Interviewer: The target is a peptidase inhibitor family I36 protein from unclassified Streptomyces, and the sequence may be just one domain of it. Here it is: MRKFWPMVAVGMAAAFLPVAAPQTTAAQELCPPGKFCLFENSNGRGHWASYTSATADVRRQGLTAARADLNASKHAWCLWSQPNYKGTKKVLPRSNQGLHNLGGSFLSAASASTPLC
The binder is a nanobody, and this is where it starts: QVQLQESGGGLVMTGGSLRLSCAVSGRTSSVLFMAWFRQAPGKEREFVSGMGWNFGSTYSADSVKDRFTISRDKTKNTVYLQMNSLKPEDTAVYYCAAIARGRTGNWQLPETYDYWGQGTQVTVSS

Modelled complex:
């Protein structure tokens, strides 16, 4: 019997890479300046919604959950894993360079400009 | 308000090419995303190809991505669909559509689009 062991050469060059040039996506086109945008899928496909202040439940805008964001606003934003600003909280910076994978599913959000965040 | 007017449809033989144009007028600075949809008789309107107005990102349905190319000329406020290697199953009314006011939706679905043209017929014969 021939044992097959895949030889995986992981050539991890410790490179001083600048932040990789952002790939333009439909998500970047749909999030105008001043808005915080949430996307159903981590690749920006499916439903999206834009917000200025808060949402108690992203499902009211057709998302099954928020799984990616694009923060074109001038504020940090809080996200919660449950509706009504409950469950696990994640804080996002005032802006990001493009579509950002949240690494989880979130159901509510609020701008740092509001008392909720 | 945004107004859209398609042109360039017609009859073409299988394997042929057509270029559709969509003239965009009115409050064009509000436009975020443009797309072509098509509707064959007895079928629902389906996404063909879309493009971001400001950054020029493009997306195409898998059935056309190797044959159709969307582009735009912002100086002419015009969106184009170059259709190559046309097949009989490409026969449909082609519609230009725009997202300009939408704050939620799915850009692959027709209900997300705020503005529509009147459509242009494309017929691909054997």
């Amino acid at each position: 019997m021939r044992k097959f062991w895949p030889m995986v050469a992981v050539g991890m060059a410790a490179a001083f890479l600048p932040v990789a040039a952002p790939q333009t996506t439909a998500a970047q086109e749909l999030c105008p300046p001043g808005k915080f945008c949430l996307f159903e899928n981590s690749n920006g496909r499916g439903h999206w919604a834009s917000y200025t202040s808060a949402t108690a439940d992203v499902r009211r805008q057709g998302l099954t959950a928020a799984r990616a964001d694009l923060n074109a606003s001038k504020h940090a934003w809080c996200l919660w894993s449950q509706p009504n600003y409950k469950g696990t909280k994640k804080v996002l910076p005032r802006s990001n360079q493009g579509l950002h994978n949240l690494g989880g599913s979130f159901l509510s959000a609020a701008s740092a400009s509001t008392p909720l965040c | 308000q945004v107004q859209l007017q398609e042109s360039g449809g017609g009859l073409v033989m299988t394997g042929g090419s057509l270029r559709l144009s969509c003239a965009v007028s009115g409050r064009t600075s509000s436009v975020l995303f443009m797309a072509w949809f098509r509707q064959a008789p007895g079928k629902e309107r389906e996404f063909v190809s879309g493009m971001g107005w400001n950054f020029g990102s493009t997306y195409s349905a898998d059935s056309v991505k190797d044959r159709f190319t969307i582009s735009r000329d912002k100086t002419k406020n015009t969106v184009y669909l170059q259709m190559n290697s046309l097949k009989p199953e490409d026969t449909a009314v082609y519609y230009c559509a725009a997202i300009a006011r939408g704050r939620t939706g799915n850009w692959q679905l027709p209900e997300t689009y705020d503005y529509w043209g009147q459509g242009t017929q494309v017929t691909v014969s054997s």
Where do the two meet?

Designer: On the target, the site combines a loop at Thr24 to Ala26, a helical stretch at Gln28 to Leu30, a loop around Arg45 and a strand from Trp48 to Ser50. Glu29 brings a negative charge, Arg45 and Lys35 positive ones, and Ala26, Leu30 and Trp48 offer greasy surface. On the binder, the second loop, CDR2, covers Thr24 to Glu29, while the third, CDR3, runs along the strand and reaches Arg45. The first, CDR1, adds Phe33 against Ala26. Residues are numbered straight along each chain, not by an antibody scheme. All the structures here, and every claim about better or worse binding, come from a prediction model; nothing has been measured in a laboratory.

Interviewer: Begin with N54L, in CDR2. Tell me whether it affects how the binder binds the target.

Designer: It doesn't appear to; predicted binding stays about level, so the starting design remains the best. Asn54 uses its backbone to hydrogen-bond the target's Glu29, and Leu54 does the same. The neighboring binder residue Trp53 gains a similar bond. A backbone bond can survive a new side chain, which probably explains the small effect.

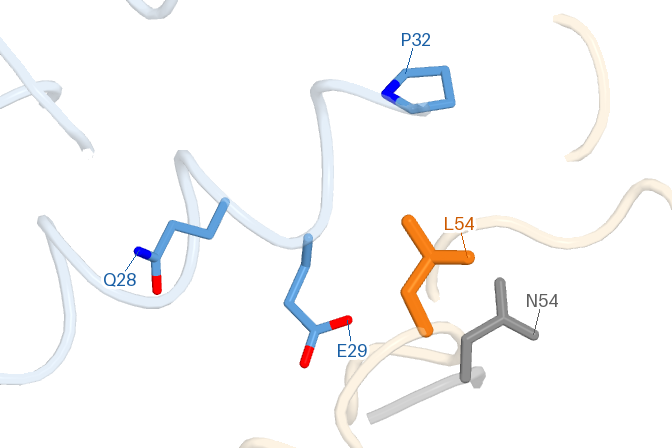
N54L in close-up, old side chain gray, new one orange, and the target's Gln28, Glu29 and Pro32 in blue. The close-ups each come from a single predicted structure, whose polar contacts are dashed; the description keeps to bonds found in a majority of the models.

Interviewer: Next, G52W + F55L, also in CDR2. Does this pair compromise recognition of the target?

Designer: Yes, recognition is predicted to be badly compromised, and neither change is kept. Gly52 only grazes the target's Glu29, but Phe55 lies against Thr24, Gln28 and Glu29 and adds a backbone hydrogen bond to Glu29. In the new design the model can't place either residue reliably. Trp52 is far bulkier than glycine and Leu55 lacks the aromatic ring, so either could be at fault; the pair doesn't say which.

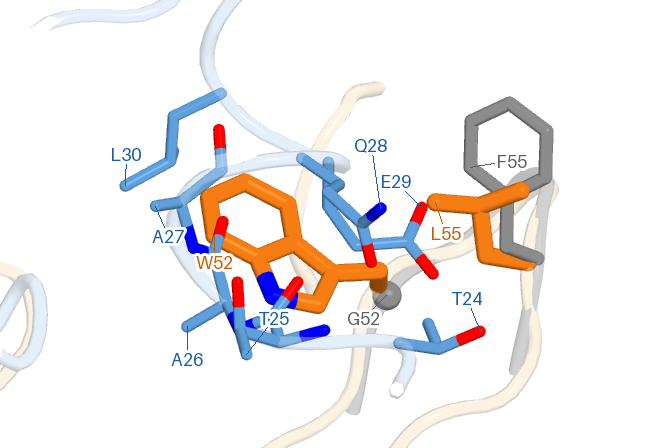
G52W and F55L in close-up, with the target's Thr24 to Leu30 drawn.

Interviewer: Describe the binding consequence of Y59H + I99T. That's one change in CDR2 and one in CDR3.

Designer: Decline, and a steep one by the prediction, so the starting design stands. Tyr59 rests against the target's Thr25 and Ala26; His59 keeps only Ala26. Ile99 sits against Leu30 and Trp48, and Thr99 has no lasting contact at all. Threonine is smaller and more polar than isoleucine, a likely poor match for that greasy patch, though the two changes can't be separated.

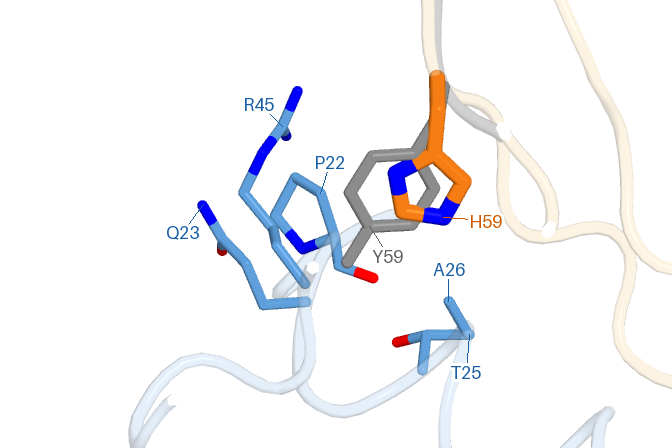
Y59H in close-up, with the target's Pro22, Gln23, Thr25, Ala26 and Arg45 drawn.

Interviewer: Back to CDR2 for N54I + F55A. How does this pair change affinity for the target?

Designer: It probably lowers it, by a wide margin in the model, and the starting design is still the best. Asn54 and Phe55 both bond to the target's Glu29 through their backbones, and Phe55 also covers Thr24 and Gln28. With Ile54 and Ala55, the model loses its firm placement of both. Alanine removes nearly all of the phenylalanine's surface, which may matter most, but the pair leaves that open.

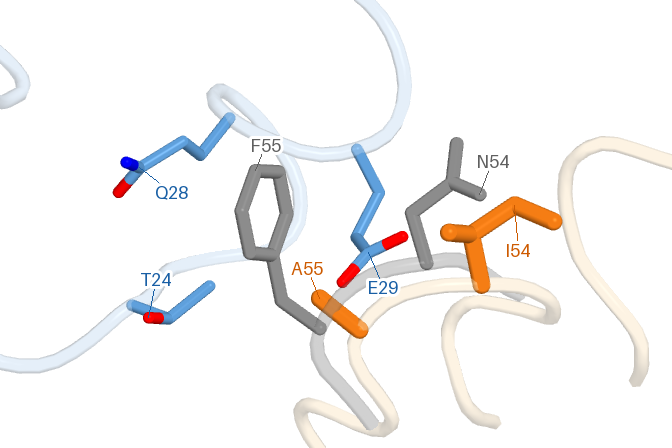
N54I and F55A in close-up, with the target's Thr24, Gln28 and Glu29 drawn.

Interviewer: Now a single change in CDR3, Q108E. Tell me plainly whether it helps or harms the binder's binding.

Designer: It helps, according to the prediction, and Q108E is carried forward. Gln108 just brushes the target's Arg45, whereas Glu108 forms a salt bridge with it. Glutamine is neutral and glutamate is negative, so the likely gain is a charge that pairs with the arginine.

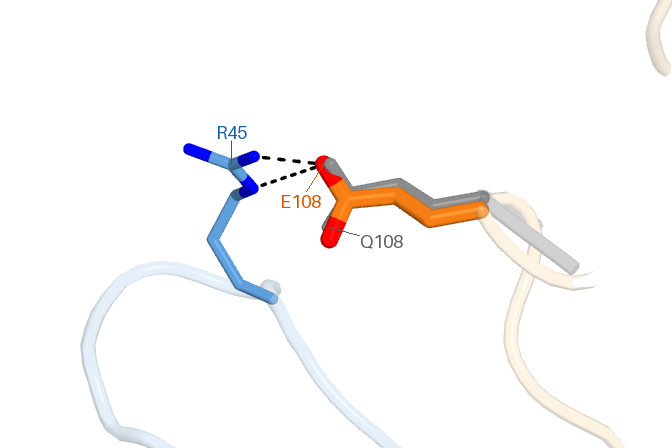
Q108E in close-up, with the target's Arg45 drawn.

Interviewer: With Q108E in place, take S57R + Y59F in CDR2. Tell me whether the pair affects how the binder binds the target.

Designer: It seems to: binding is predicted to weaken, so the best design so far keeps Ser57 and Tyr59. Ser57's side chain hydrogen-bonds the target's Glu29 and the backbone of Thr24. Arg57 keeps only a backbone bond to Glu29 and leans on Thr25. Tyr59 also bonds to the backbones of Thr24 and Ala26; Phe59 loses those bonds but adds contact with Pro22. Both changes remove a hydroxyl group, and the lost hydrogen bonds plausibly cost more than the extra contact returns.

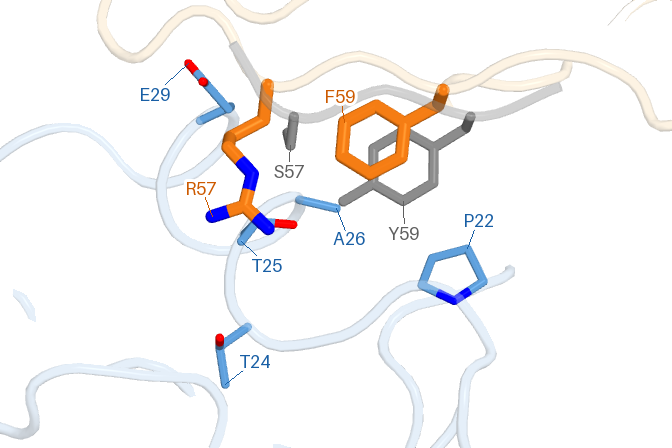
S57R and Y59F in close-up, with the target's Pro22, Thr24, Thr25, Ala26 and Glu29 drawn.

Interviewer: L32K + T104Q spans CDR1 and CDR3. Does it compromise recognition of the target?

Designer: No, recognition is predicted to improve, and both changes are carried forward alongside Q108E. Leu32 grazes the target's Glu29, and Lys32 grazes Glu29 and Leu30. Thr104 bonds to the backbones of Trp48 and Gln61; Gln104 gives up those bonds but still covers Ala49 and Gln61. Elsewhere Asn54 gains a side-chain bond to Glu29, while Gly56 and Ser57 lose backbone bonds to it and Ile99 leaves Trp48. The contact tally doesn't explain a gain. A positive lysine near a negative glutamate might, but this pair can't prove it.

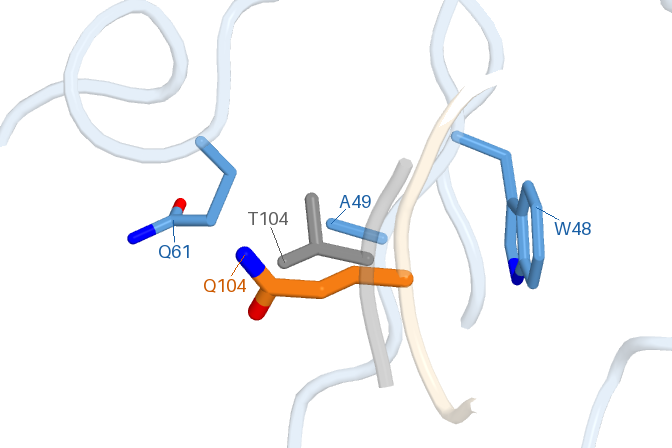
T104Q in close-up, with the target's Trp48, Ala49 and Gln61 drawn.

Interviewer: Starting from that design, describe the binding consequence of K32A + T58S.

Designer: Decline, as the model sees it, so Lys32 and Thr58 stay. Ala32 still skims the target's Glu29 and Leu30, and residue 58, in CDR2, has no lasting contact before or after. Asn54 loses its side-chain bond to Glu29, and Arg103 loses one of its two hydrogen bonds to Ser50. Gln104 and Trp107 gain contacts on the strand, evidently without making up the difference. Losing the lysine's charge near Glu29 is a reasonable suspect.

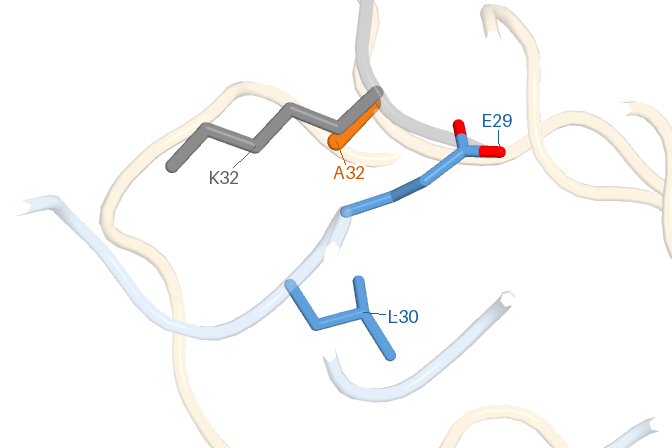
K32A in close-up, with the target's Glu29 and Leu30 drawn.

Interviewer: How does N54L + W107A, one change in CDR2 and one in CDR3, alter affinity for the target?

Designer: It probably leaves it unchanged; the prediction is about level, and the best design so far stays as it is. Leu54 keeps the backbone bond to the target's Glu29 but not the side-chain one. Trp107 covers Ala26, Leu30 and Arg45, while Ala107 merely grazes Gly46 and Trp48. Losing so much aromatic surface looks costly, yet the model shows no penalty, and the contacts don't say why.

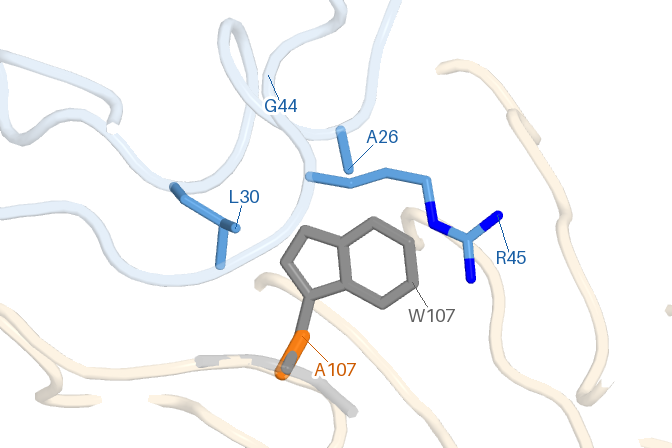
W107A in close-up, with the target's Ala26, Leu30, Gly44 and Arg45 drawn.

Interviewer: Take K32A by itself. Tell me plainly whether it helps or harms the binder's binding.

Designer: It harms it, in the prediction, and Lys32 is retained. Here the lysine is isolated, so the drop belongs to this change. Ala32 grazes the target's Glu29 and Leu30 much as Lys32 does, but Asn54 loses its side-chain bond to Glu29 and Arg103 loses both hydrogen bonds to Ser50. The simplest inference is that a positive charge suits the space near Glu29.

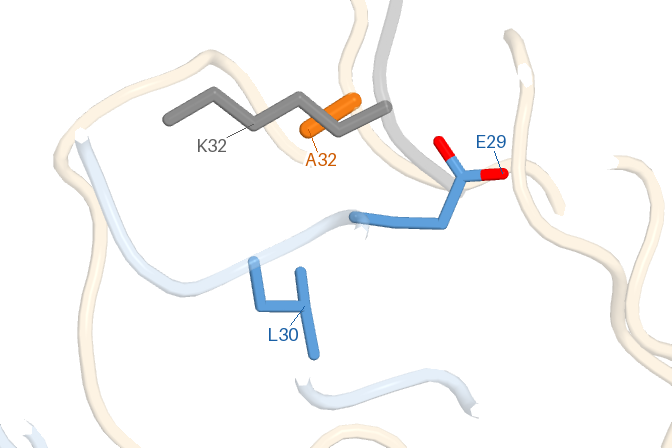
K32A alone in close-up, with the target's Glu29 and Leu30 drawn.

Interviewer: What about K32P + N54K, which puts a lysine at 54 instead of 32? Tell me whether it affects how the binder binds the target.

Designer: It seems to: predicted binding weakens, and the best design so far is unchanged. Pro32 still skims the target's Glu29 and Leu30. Lys54 keeps its backbone bond to Glu29, but its side chain makes none. Arg103 again loses its bonds to Ser50, while Phe33 gains contact with Leu30. A lysine at 54 apparently doesn't stand in for the one at 32, though proline's rigidity could also contribute.

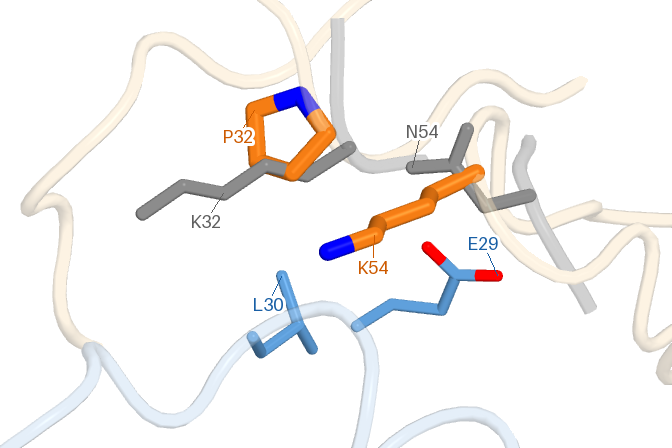
K32P and N54K in close-up, with the target's Glu29 and Leu30 drawn.

Interviewer: Return to position 108 in CDR3, with E108W. Does it compromise recognition of the target?

Designer: Yes, severely, by the model's estimate, so Glu108 stays. Glu108 forms a salt bridge with the target's Arg45; Trp108 lies against that arginine but carries no charge. Aromatic contact seems a poor substitute for the opposite charge here.

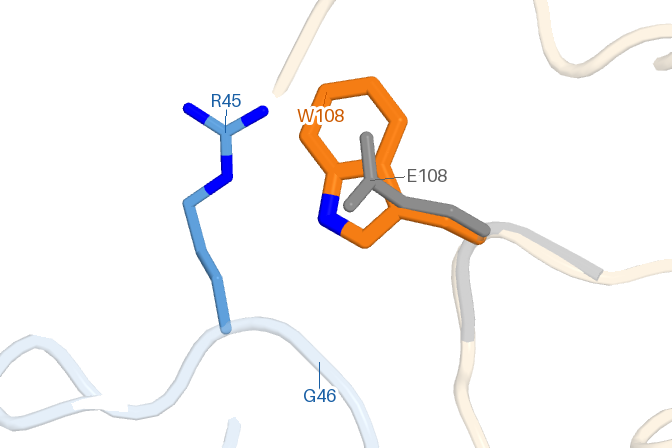
E108W in close-up, with the target's Arg45 and Gly46 drawn.

Interviewer: Describe the binding consequence of N54L + G102D, in CDR2 and CDR3.

Designer: Decline, on the predicted ranking, and neither change is kept. Leu54 again holds only the backbone bond to the target's Glu29. Gly102 grazes Leu30 and Trp48, whereas Asp102 settles against Pro32. Next door, Arg103 loses its hydrogen bonds to Ser50. Swapping glycine for a larger, charged residue may disturb that stretch, but the pair doesn't isolate it.

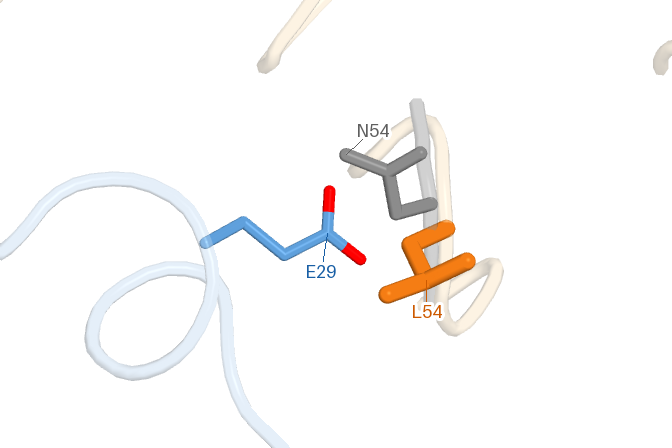
N54L in close-up, with the target's Glu29 drawn.

Interviewer: How does K32A + N54L change affinity for the target?

Designer: It probably lowers it a great deal, so the best design so far holds. Ala32 grazes the same target residues, Glu29 and Leu30, and Leu54 retains just its backbone bond to Glu29. Arg103's bonds to Ser50 vanish too. K32A alone is expected to cost less than this, so leucine at 54 seems to add harm once the lysine is gone, perhaps because both polar side chains near Glu29 are then missing.

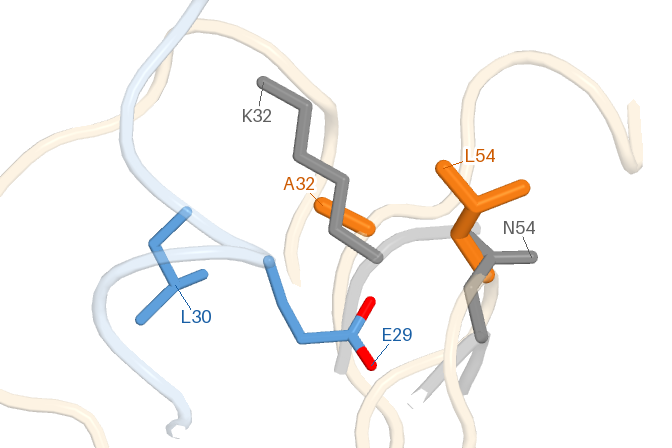
K32A and N54L in close-up, with the target's Glu29 and Leu30 drawn.

Interviewer: Consider F55H + T112V, in CDR2 and CDR3. Tell me plainly whether it helps or harms the binder's binding.

Designer: It harms it, heavily, in the prediction, and both original residues remain. The contacts don't explain this. His55 still covers the target's Gln28 and Glu29, keeps the backbone bond and even adds a side-chain bond to Glu29. Val112 rests against Trp48 just as Thr112 does. Histidine is more polar than phenylalanine, which may suit the spot less, but that is a guess.

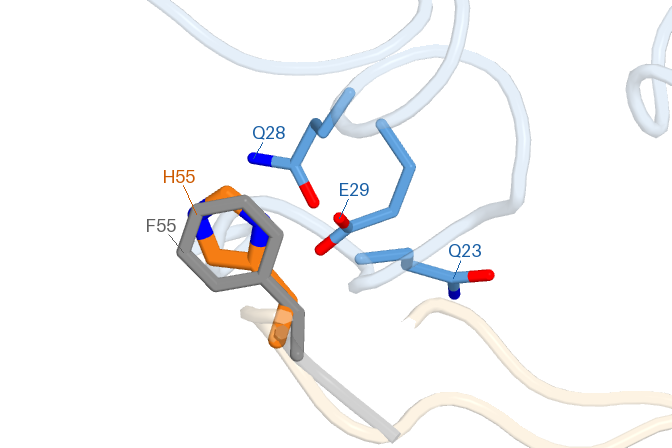
F55H in close-up, with the target's Gln23, Gln28 and Glu29 drawn.

Interviewer: And S57F + E108D, again CDR2 with CDR3? Tell me whether it affects how the binder binds the target.

Designer: It seems to: binding is predicted to weaken, and the best design so far is kept. Phe57 covers more of the target than Ser57, touching Thr24, Thr25 and Ala26 rather than Thr25 alone. Asp108 preserves the salt bridge with Arg45. However, Asn54 loses its side-chain bond to Glu29 and Tyr59 leaves Thr25. The bulky phenylalanine may crowd its neighbors, but the shorter acid could matter as well.

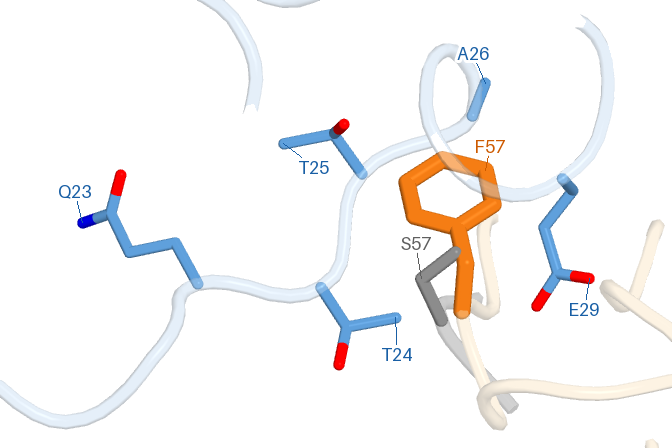
S57F in close-up, with the target's Gln23, Thr24, Thr25, Ala26 and Glu29 drawn.

Interviewer: So which design comes out on top?

Designer: The one with L32K + T104Q + Q108E, predicted to bind far better than the starting design. Its sequence is: QVQLQESGGGLVMTGGSLRLSCAVSGRTSSVKFMAWFRQAPGKEREFVSGMGWNFGSTYSADSVKDRFTISRDKTKNTVYLQMNSLKPEDTAVYYCAAIARGRQGNWELPETYDYWGQGTQVTVSS

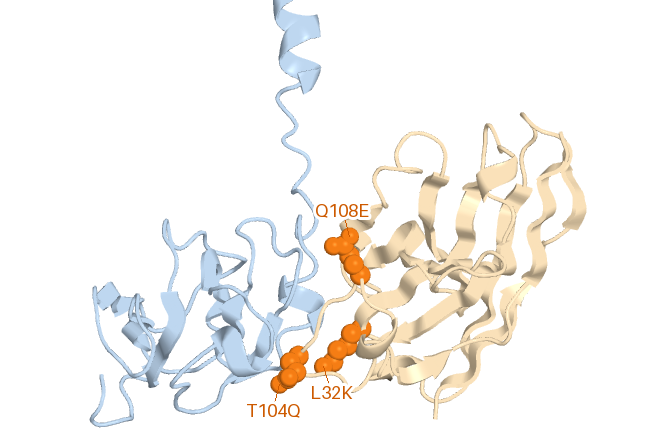
The whole complex, target pale blue and binder pale orange, with the changed side chains as orange spheres.

Interviewer: What does this target want from a binder?

Designer: The predictions favor charge pairing at two points. Position 108 wants an acid facing the target's Arg45: glutamate beats glutamine and, by far, tryptophan, while aspartate remains unsettled. Position 32 wants lysine near Glu29, since alanine alone weakens predicted binding.

In CDR2, keep phenylalanine at 55; leucine, alanine and histidine all appear in steep declines, though always with a partner change. Keep serine at 57 and tyrosine at 59, small and aromatic respectively, both with hydroxyls; their replacements also fare poorly, but only in pairs. Position 54 tolerates leucine when Lys32 is present, less so without it.

In CDR3, a greasy residue at 99 seems to suit Leu30 and Trp48, and glutamine at 104 is acceptable, its own share of the gain unknown. Trp107 looks less essential than its contacts imply. Arg103's hydrogen bonds to Ser50 are worth protecting, because they are reduced or lost in several of the weaker designs. The main things to avoid are an uncharged residue facing Arg45, the loss of the positive charge at 32, and bulk or charge replacing the glycines at 52 and 102, with the caution that neither glycine is tested alone.